Scientist: The target is a bacterial protein annotated as calpastatin: MSTPDEFAHFISAQNPIYGRVLEELRQGDKRSHWMWFIFPQLKGLGRSETARRYALDSLEQAERYLQHPELGPRLRECTETVMQAPEHKSAEQIFGDPDYLKFRSSMTLFDQCEPNGTFRQALDRFYDSQPDLRTLELIGRV

The starting design is a 64-residue minibinder: MAEIELSADEEHALRRLRRLPIGSPEWRRFLEKSNEDVLEYLRQSGDPEDRAIIEAFDREARRR

Structure prediction before any mutation:
Amino acid sequence: MSTPDEFAHFISAQNPIYGRVLEELRQGDKRSHWMWFIFPQLKGLGRSETARRYALDSLEQAERYLQHPELGPRLRECTETVMQAPEHKSAEQIFGDPDYLKFRSSMTLFDQCEPNGTFRQALDRFYDSQPDLRTLELIGRV
Amino acid sequence: MAEIELSADEEHALRRLRRLPIGSPEWRRFLEKSNEDVLEYLRQSGDPEDRAIIEAFDREARRR
């Protein structure tokens, strides 16, 4: 069972703005600053205090994130919502530079937790099925 | 000068931003979608060119 304390700061960050996040994803137009805690990535990829605050420590912690009764469903919903964005929009058009690379890193991480599902579909849709090799190296050191 | 450390991806994005004409449509789109670390880096930068970028962006944000 996951510990609620390890993710409390994700809940606190997401709750006030989650509706806004979904609307921006549906339109394919990220307009506000939520990337770090809506699409978390593995630690070691970001350098700032904010990046470290919302980094996931390991594949195991990412698995617990997906098992979280609120955060797991939210991550799946956000991923599915952005895949419904207008077909002509690229990830860079939706998220901007460099956040479009954070989205790939996040989808790569969670595809390792739950393979061949919605996270893989996002990699297929937006990145020509090419995962973030840095994430794979950090977790799959083989 | 800046206390915020940027990742390699953020540094690359910043280099792209610095090449865009201030006030251009591409510049505006880039800044509207920049992550908070890049924006905070610009606000804390001692580089006059970086300061000009963020001051113009903040001015446009106040005008909506």

How does it sit?

Colleague: The complexes are modeled, so every structure and binding outcome is a prediction, not a measurement. Binder E5, D9 and E10 form salt bridges with target R47/R52, R134 and K102, respectively, while binder R16 and K33 reach acidic residues. Binder A13, F30 and N35 gather around target D97 and P98, and the third helix begins against target H33, W36 and S48.

Scientist: Binder L6 grazes target R47, and E10 meets P98 and K102. Suppose L6G/E10P were present. Would this become a poorer binder?

Colleague: Yes, a far poorer one in the prediction, with no reliable placement. Proline removes a charge and may disrupt the first helix, though glycine could contribute.

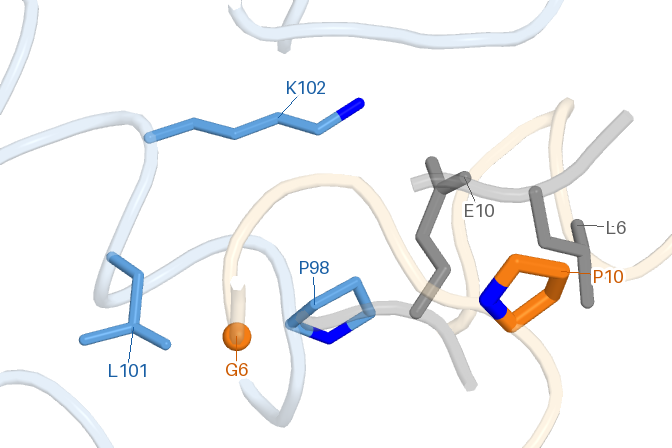
L6G/E10P with target P98, L101 and K102, showing old side chains in gray, new ones in orange and target residues in blue. Only one of the repeated predictions is pictured each time, with dashes for its possible hydrogen bonds; some don't hold up in repeat predictions, and the text doesn't count them.

Scientist: Binder S7, in a loop, brushes target L45 and R47. Is S7G worth pursuing?

Colleague: Yes, it is predicted to bind better and becomes the incumbent, the base for further replacements. Those light contacts persist, while binder I4 gains target S48 and D9 gains a bridge to K102. A more flexible loop may let its neighbors settle.

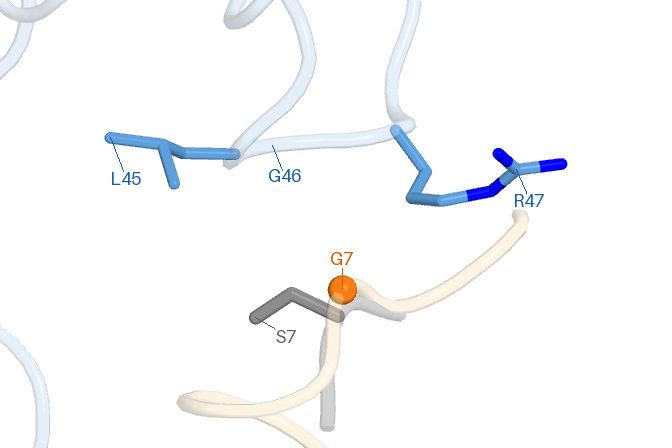
S7G beside target L45, G46 and R47.

Scientist: Binder S34 skims target H33 and D97, and E36 rests on H33. Does S34A/E36L reduce affinity?

Colleague: No, predicted affinity stays about level, so the incumbent stands. L36 contacts target H33 and W36, and binder V38 gains P98, but I4 loses S48. These shifts may cancel.

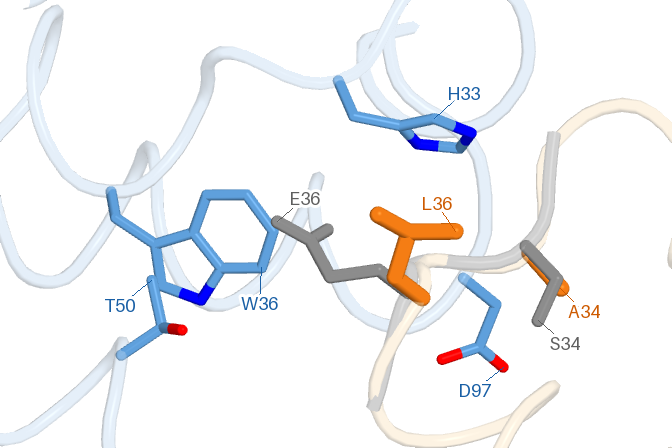
S34A/E36L with target H33, W36 and D97.

Scientist: Binder A8 grazes target L45, while D9 lies against L101 and bridges K102 and R134. Would A8E/D9A bind better or worse than the incumbent?

Colleague: Far worse, as modeled. E8 still only grazes L45, and A9 keeps L101 but loses both salt bridges, the likely cost.

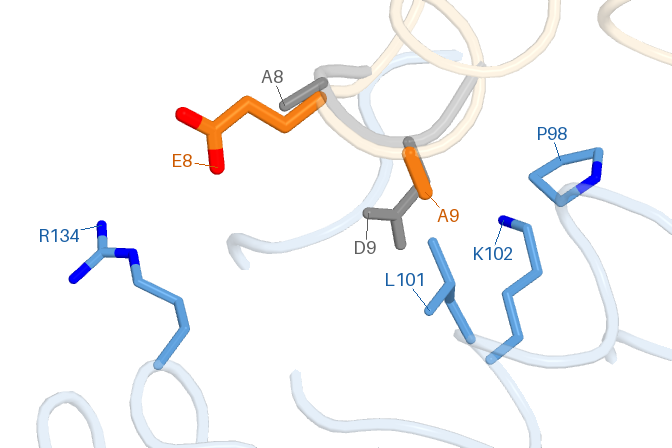
A8E/D9A with target L101, K102 and R134.

Scientist: Binder D37 leans on target W36 and hydrogen-bonds to S48. Suppose it changed along with the bridging D9, as D9Y/D37F. Would binding be poorer?

Colleague: Yes, predicted binding is far poorer, and no dependable pose emerges. Aromatic rings probably fit badly at one or both of these polar sites.

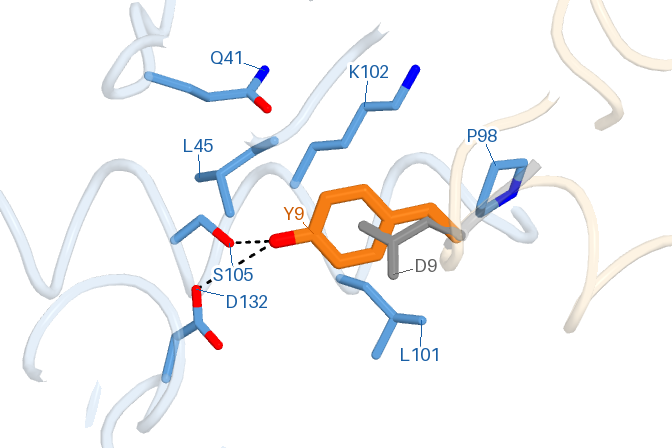
D9Y among target L45, L101 and K102.

Scientist: D9A/R29W replaces that bridging aspartate and binder R29, which has no stable target contact. Is it worth pursuing?

Colleague: No, it is expected to bind far worse. W29 merely brushes target Q93, binder V38 gains P98, and I4 loses S48. A9 again lacks the bridges, which seems the likelier cause.

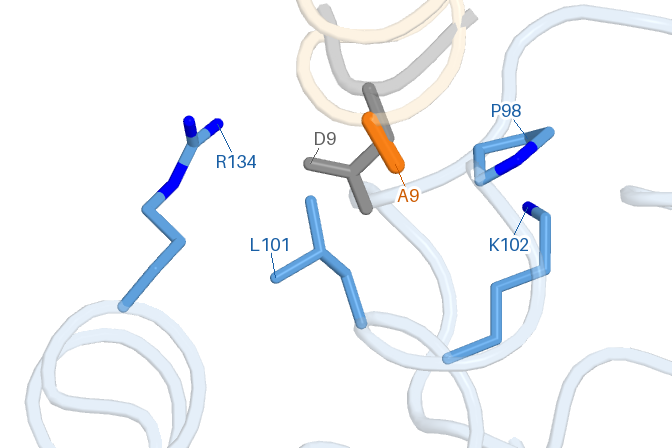
D9A facing target L101, K102 and R134.

Scientist: Binder L17, in the first helix, has no lasting target contact, and E36 rests on target H33. Does L17I/E36L reduce affinity?

Colleague: No, it raises predicted affinity, and both replacements join S7G in the incumbent. I17 stays off the target, while L36 covers target H33 and W36. Binder S34 gains a hydrogen bond to the D97 backbone, V38 gains P98, and I4 loses S48. Leucine plausibly suits those rings, but E36L brought no gain alongside S34A, so neither replacement earns sole credit.

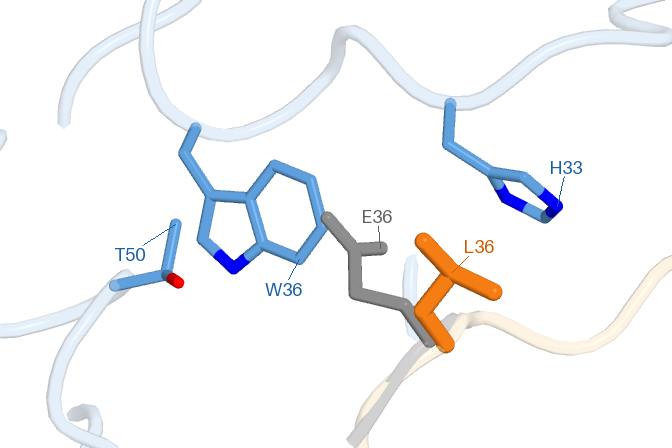
E36L against target H33 and W36.

Scientist: Binder D37 hydrogen-bonds to target S48. Would D37N bind better or worse than the new incumbent?

Colleague: Far worse, by prediction, although the bond survives. Target W36 loses binder L36 and gains N35. Asparagine is nearly the same size, so the missing charge may matter, but the contacts don't explain so large a drop.

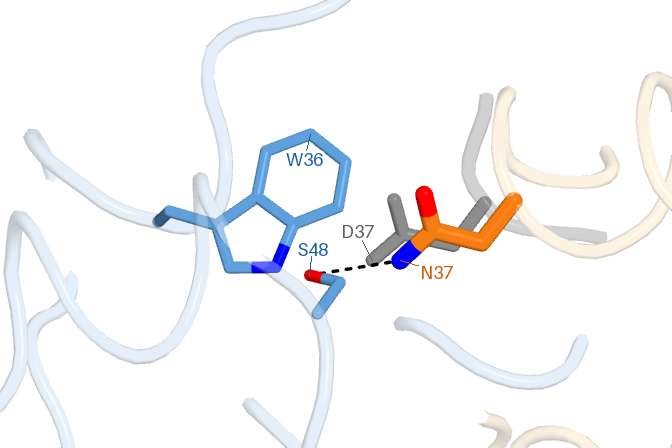
D37N near target W36 and S48.

Scientist: Binder D9 now lies against target L101 and bridges only R134, while binder R51, in the fourth helix, has no regular target contact. Suppose D9A/R51Q were present. Would binding suffer?

Colleague: Yes, predicted binding is far poorer. A9 keeps L101 but loses the bridge, and Q51 stays off the target. D9A has now fared badly with three different partners, which suggests that losing the aspartate is to blame.

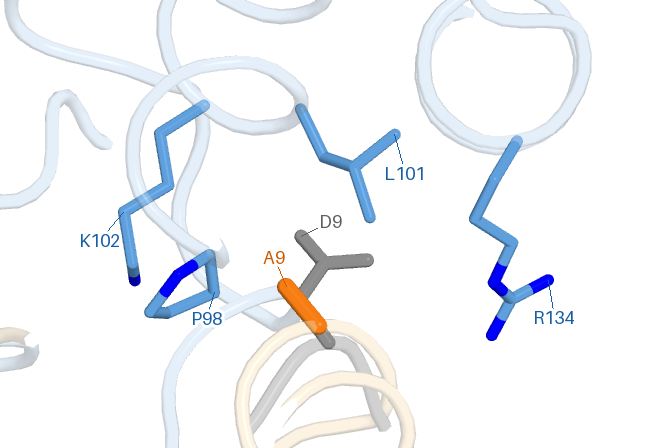
D9A with target L101, K102 and R134.

Scientist: Binder R16 bridges target E92 and D97. Binder K33 bridges target D29, lies against G96 and bonds to the K30 and I94 backbones. Is R16K/K33N worth pursuing?

Colleague: No, modeled binding is poorer. K16 keeps only D97, and N33 makes just glancing contacts. Shorter reach and the lost charge probably contribute, in unknown shares.

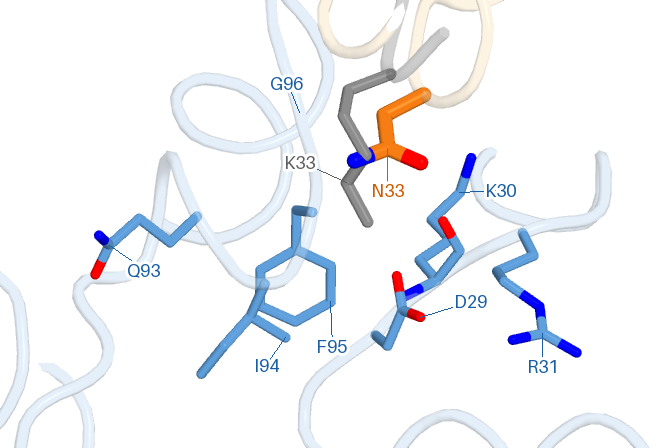
K33N with target D29, K30, I94 and G96.

Scientist: Binder S34 now bonds to the backbone of target D97. Does S34A alone reduce affinity?

Colleague: No, predicted affinity is about unchanged, so serine stays. A34 only skims target H33 and D97, suggesting that the bond adds little.

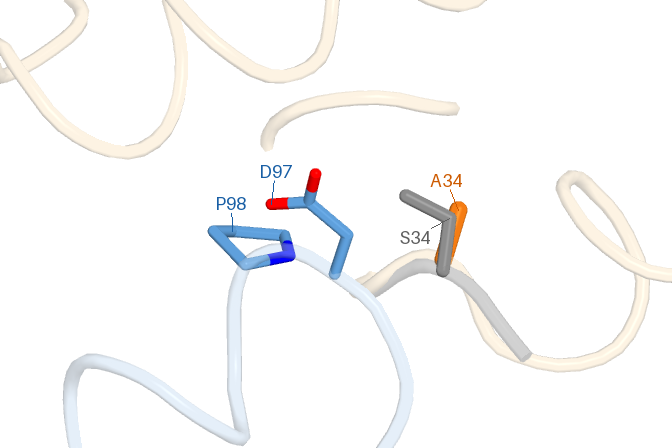
S34A beside target D97 and P98.

Scientist: Binder D9 contacts target L101 and bridges R134, while binder L36 covers target H33 and W36. Would D9E/L36F bind better or worse than the incumbent?

Colleague: Far worse, as computed. Yet E9 bridges both K102 and R134, and F36 retains both rings. Binder S34 loses its apparently dispensable bond, so the contacts offer little explanation. Either larger side chain might strain the fit.

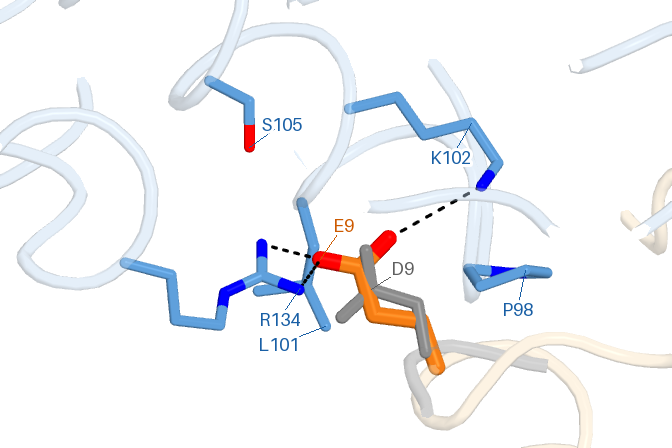
D9E among target L101, K102 and R134.

Scientist: Binder N35 sits on target P98 and hydrogen-bonds to D99. Suppose N35D were present. Would this be a poorer binder?

Colleague: Yes, a poorer one in the model. D35 keeps P98 and gains a bridge to target K102, but puts negative charge beside D99. Trading a hydrogen bond for repulsion probably outweighs the new bridge.

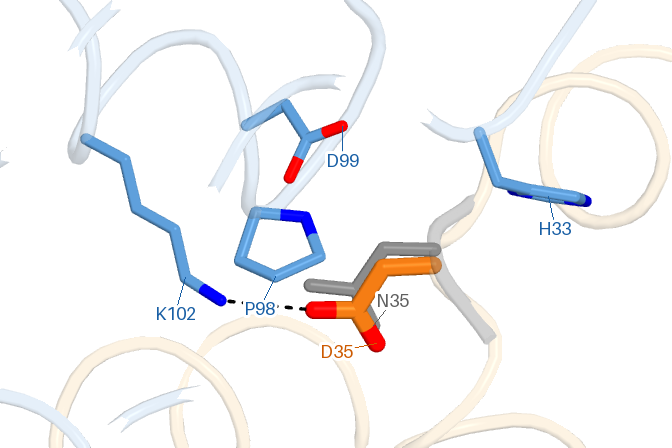
N35D with target P98, D99 and K102.

Scientist: Binder P21, in a loop, and E49, in the fourth helix, make no consistent target contact. Is the P21E/E49R variant worth pursuing?

Colleague: Not for binding, which is predicted to be about as good, and the incumbent stays. Neither new residue engages the target, which is presumably why.

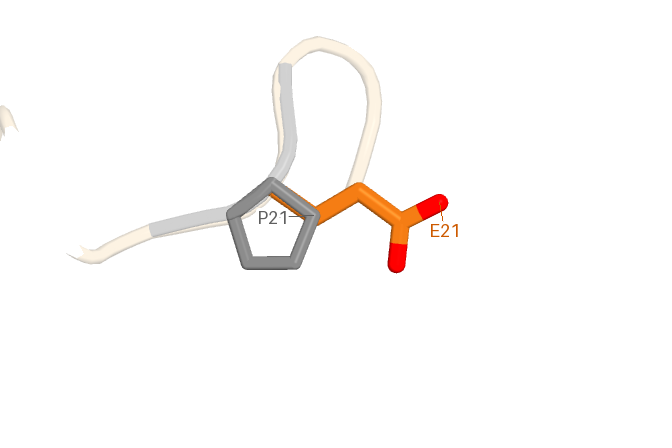
P21E, with no target residue close enough to draw.

Scientist: Binder A8 brushes target L45 and R134, and S34 bonds to the D97 backbone. Does A8E/S34A reduce affinity?

Colleague: No, the prediction leaves it about the same, and the variant isn't kept. E8 gains a bridge to R134 while A34 loses the backbone bond. Tolerance of A8E here points toward D9A as the problem in their earlier pairing.

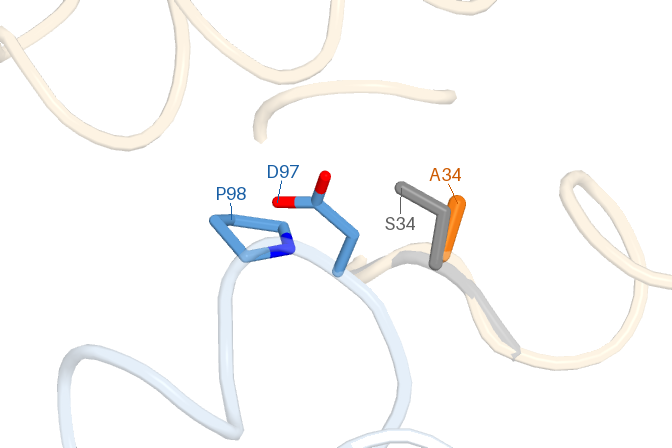
S34A near target D97 and P98.

Scientist: Binder E5 bridges target R47 and R52 and shares a backbone hydrogen bond with S48, which binder D37 also bonds to. Would E5Q/D37Y bind better or worse than the incumbent?

Colleague: Far worse in the prediction, and the variant has no trustworthy pose. Removing acids near those arginines may be responsible, though the share due to E5Q is unknown.

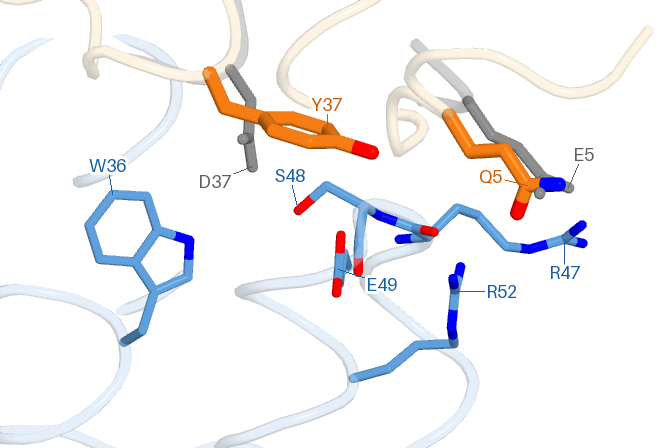
E5Q/D37Y laid onto the earlier design's pose, with target W36, R47, S48 and R52.

Scientist: Which design is best overall?

Colleague: S7G/L17I/E36L, which has a confidently modeled interface and is predicted to bind far better than the start: MAEIELGADEEHALRRIRRLPIGSPEWRRFLEKSNLDVLEYLRQSGDPEDRAIIEAFDREARRR

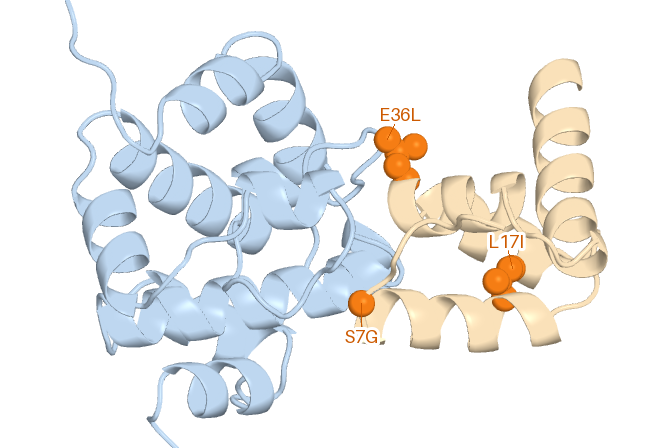
The whole final complex, with the target pale blue, the binder pale orange and side chains that differ from the start as orange spheres.

Scientist: What does this target want from a binder?

Colleague: The predictions favor aspartate at binder position 37, by target S48, and at 9, by target L101 and R134, although D9 only ever changes alongside another residue. They favor neutral, hydrogen-bonding N35 opposite target D99, and long, basic R16 and K33, judged as a pair, reaching target E92, D97 and D29. Binder E5 and E10 supply further salt bridges, while A13, F30 and V38 give nonpolar cover to target D97 and P98.

Glycine at binder position 7 is favored, as is L36 against the target's rings when combined with I17. Positions 8, 21, 34 and 49 tolerate the replacements tried. The predictions argue against neutralizing or enlarging the two aspartates, putting an acid at 35 and, more tentatively, introducing proline into the first helix. An extra salt bridge is no guarantee of better predicted binding.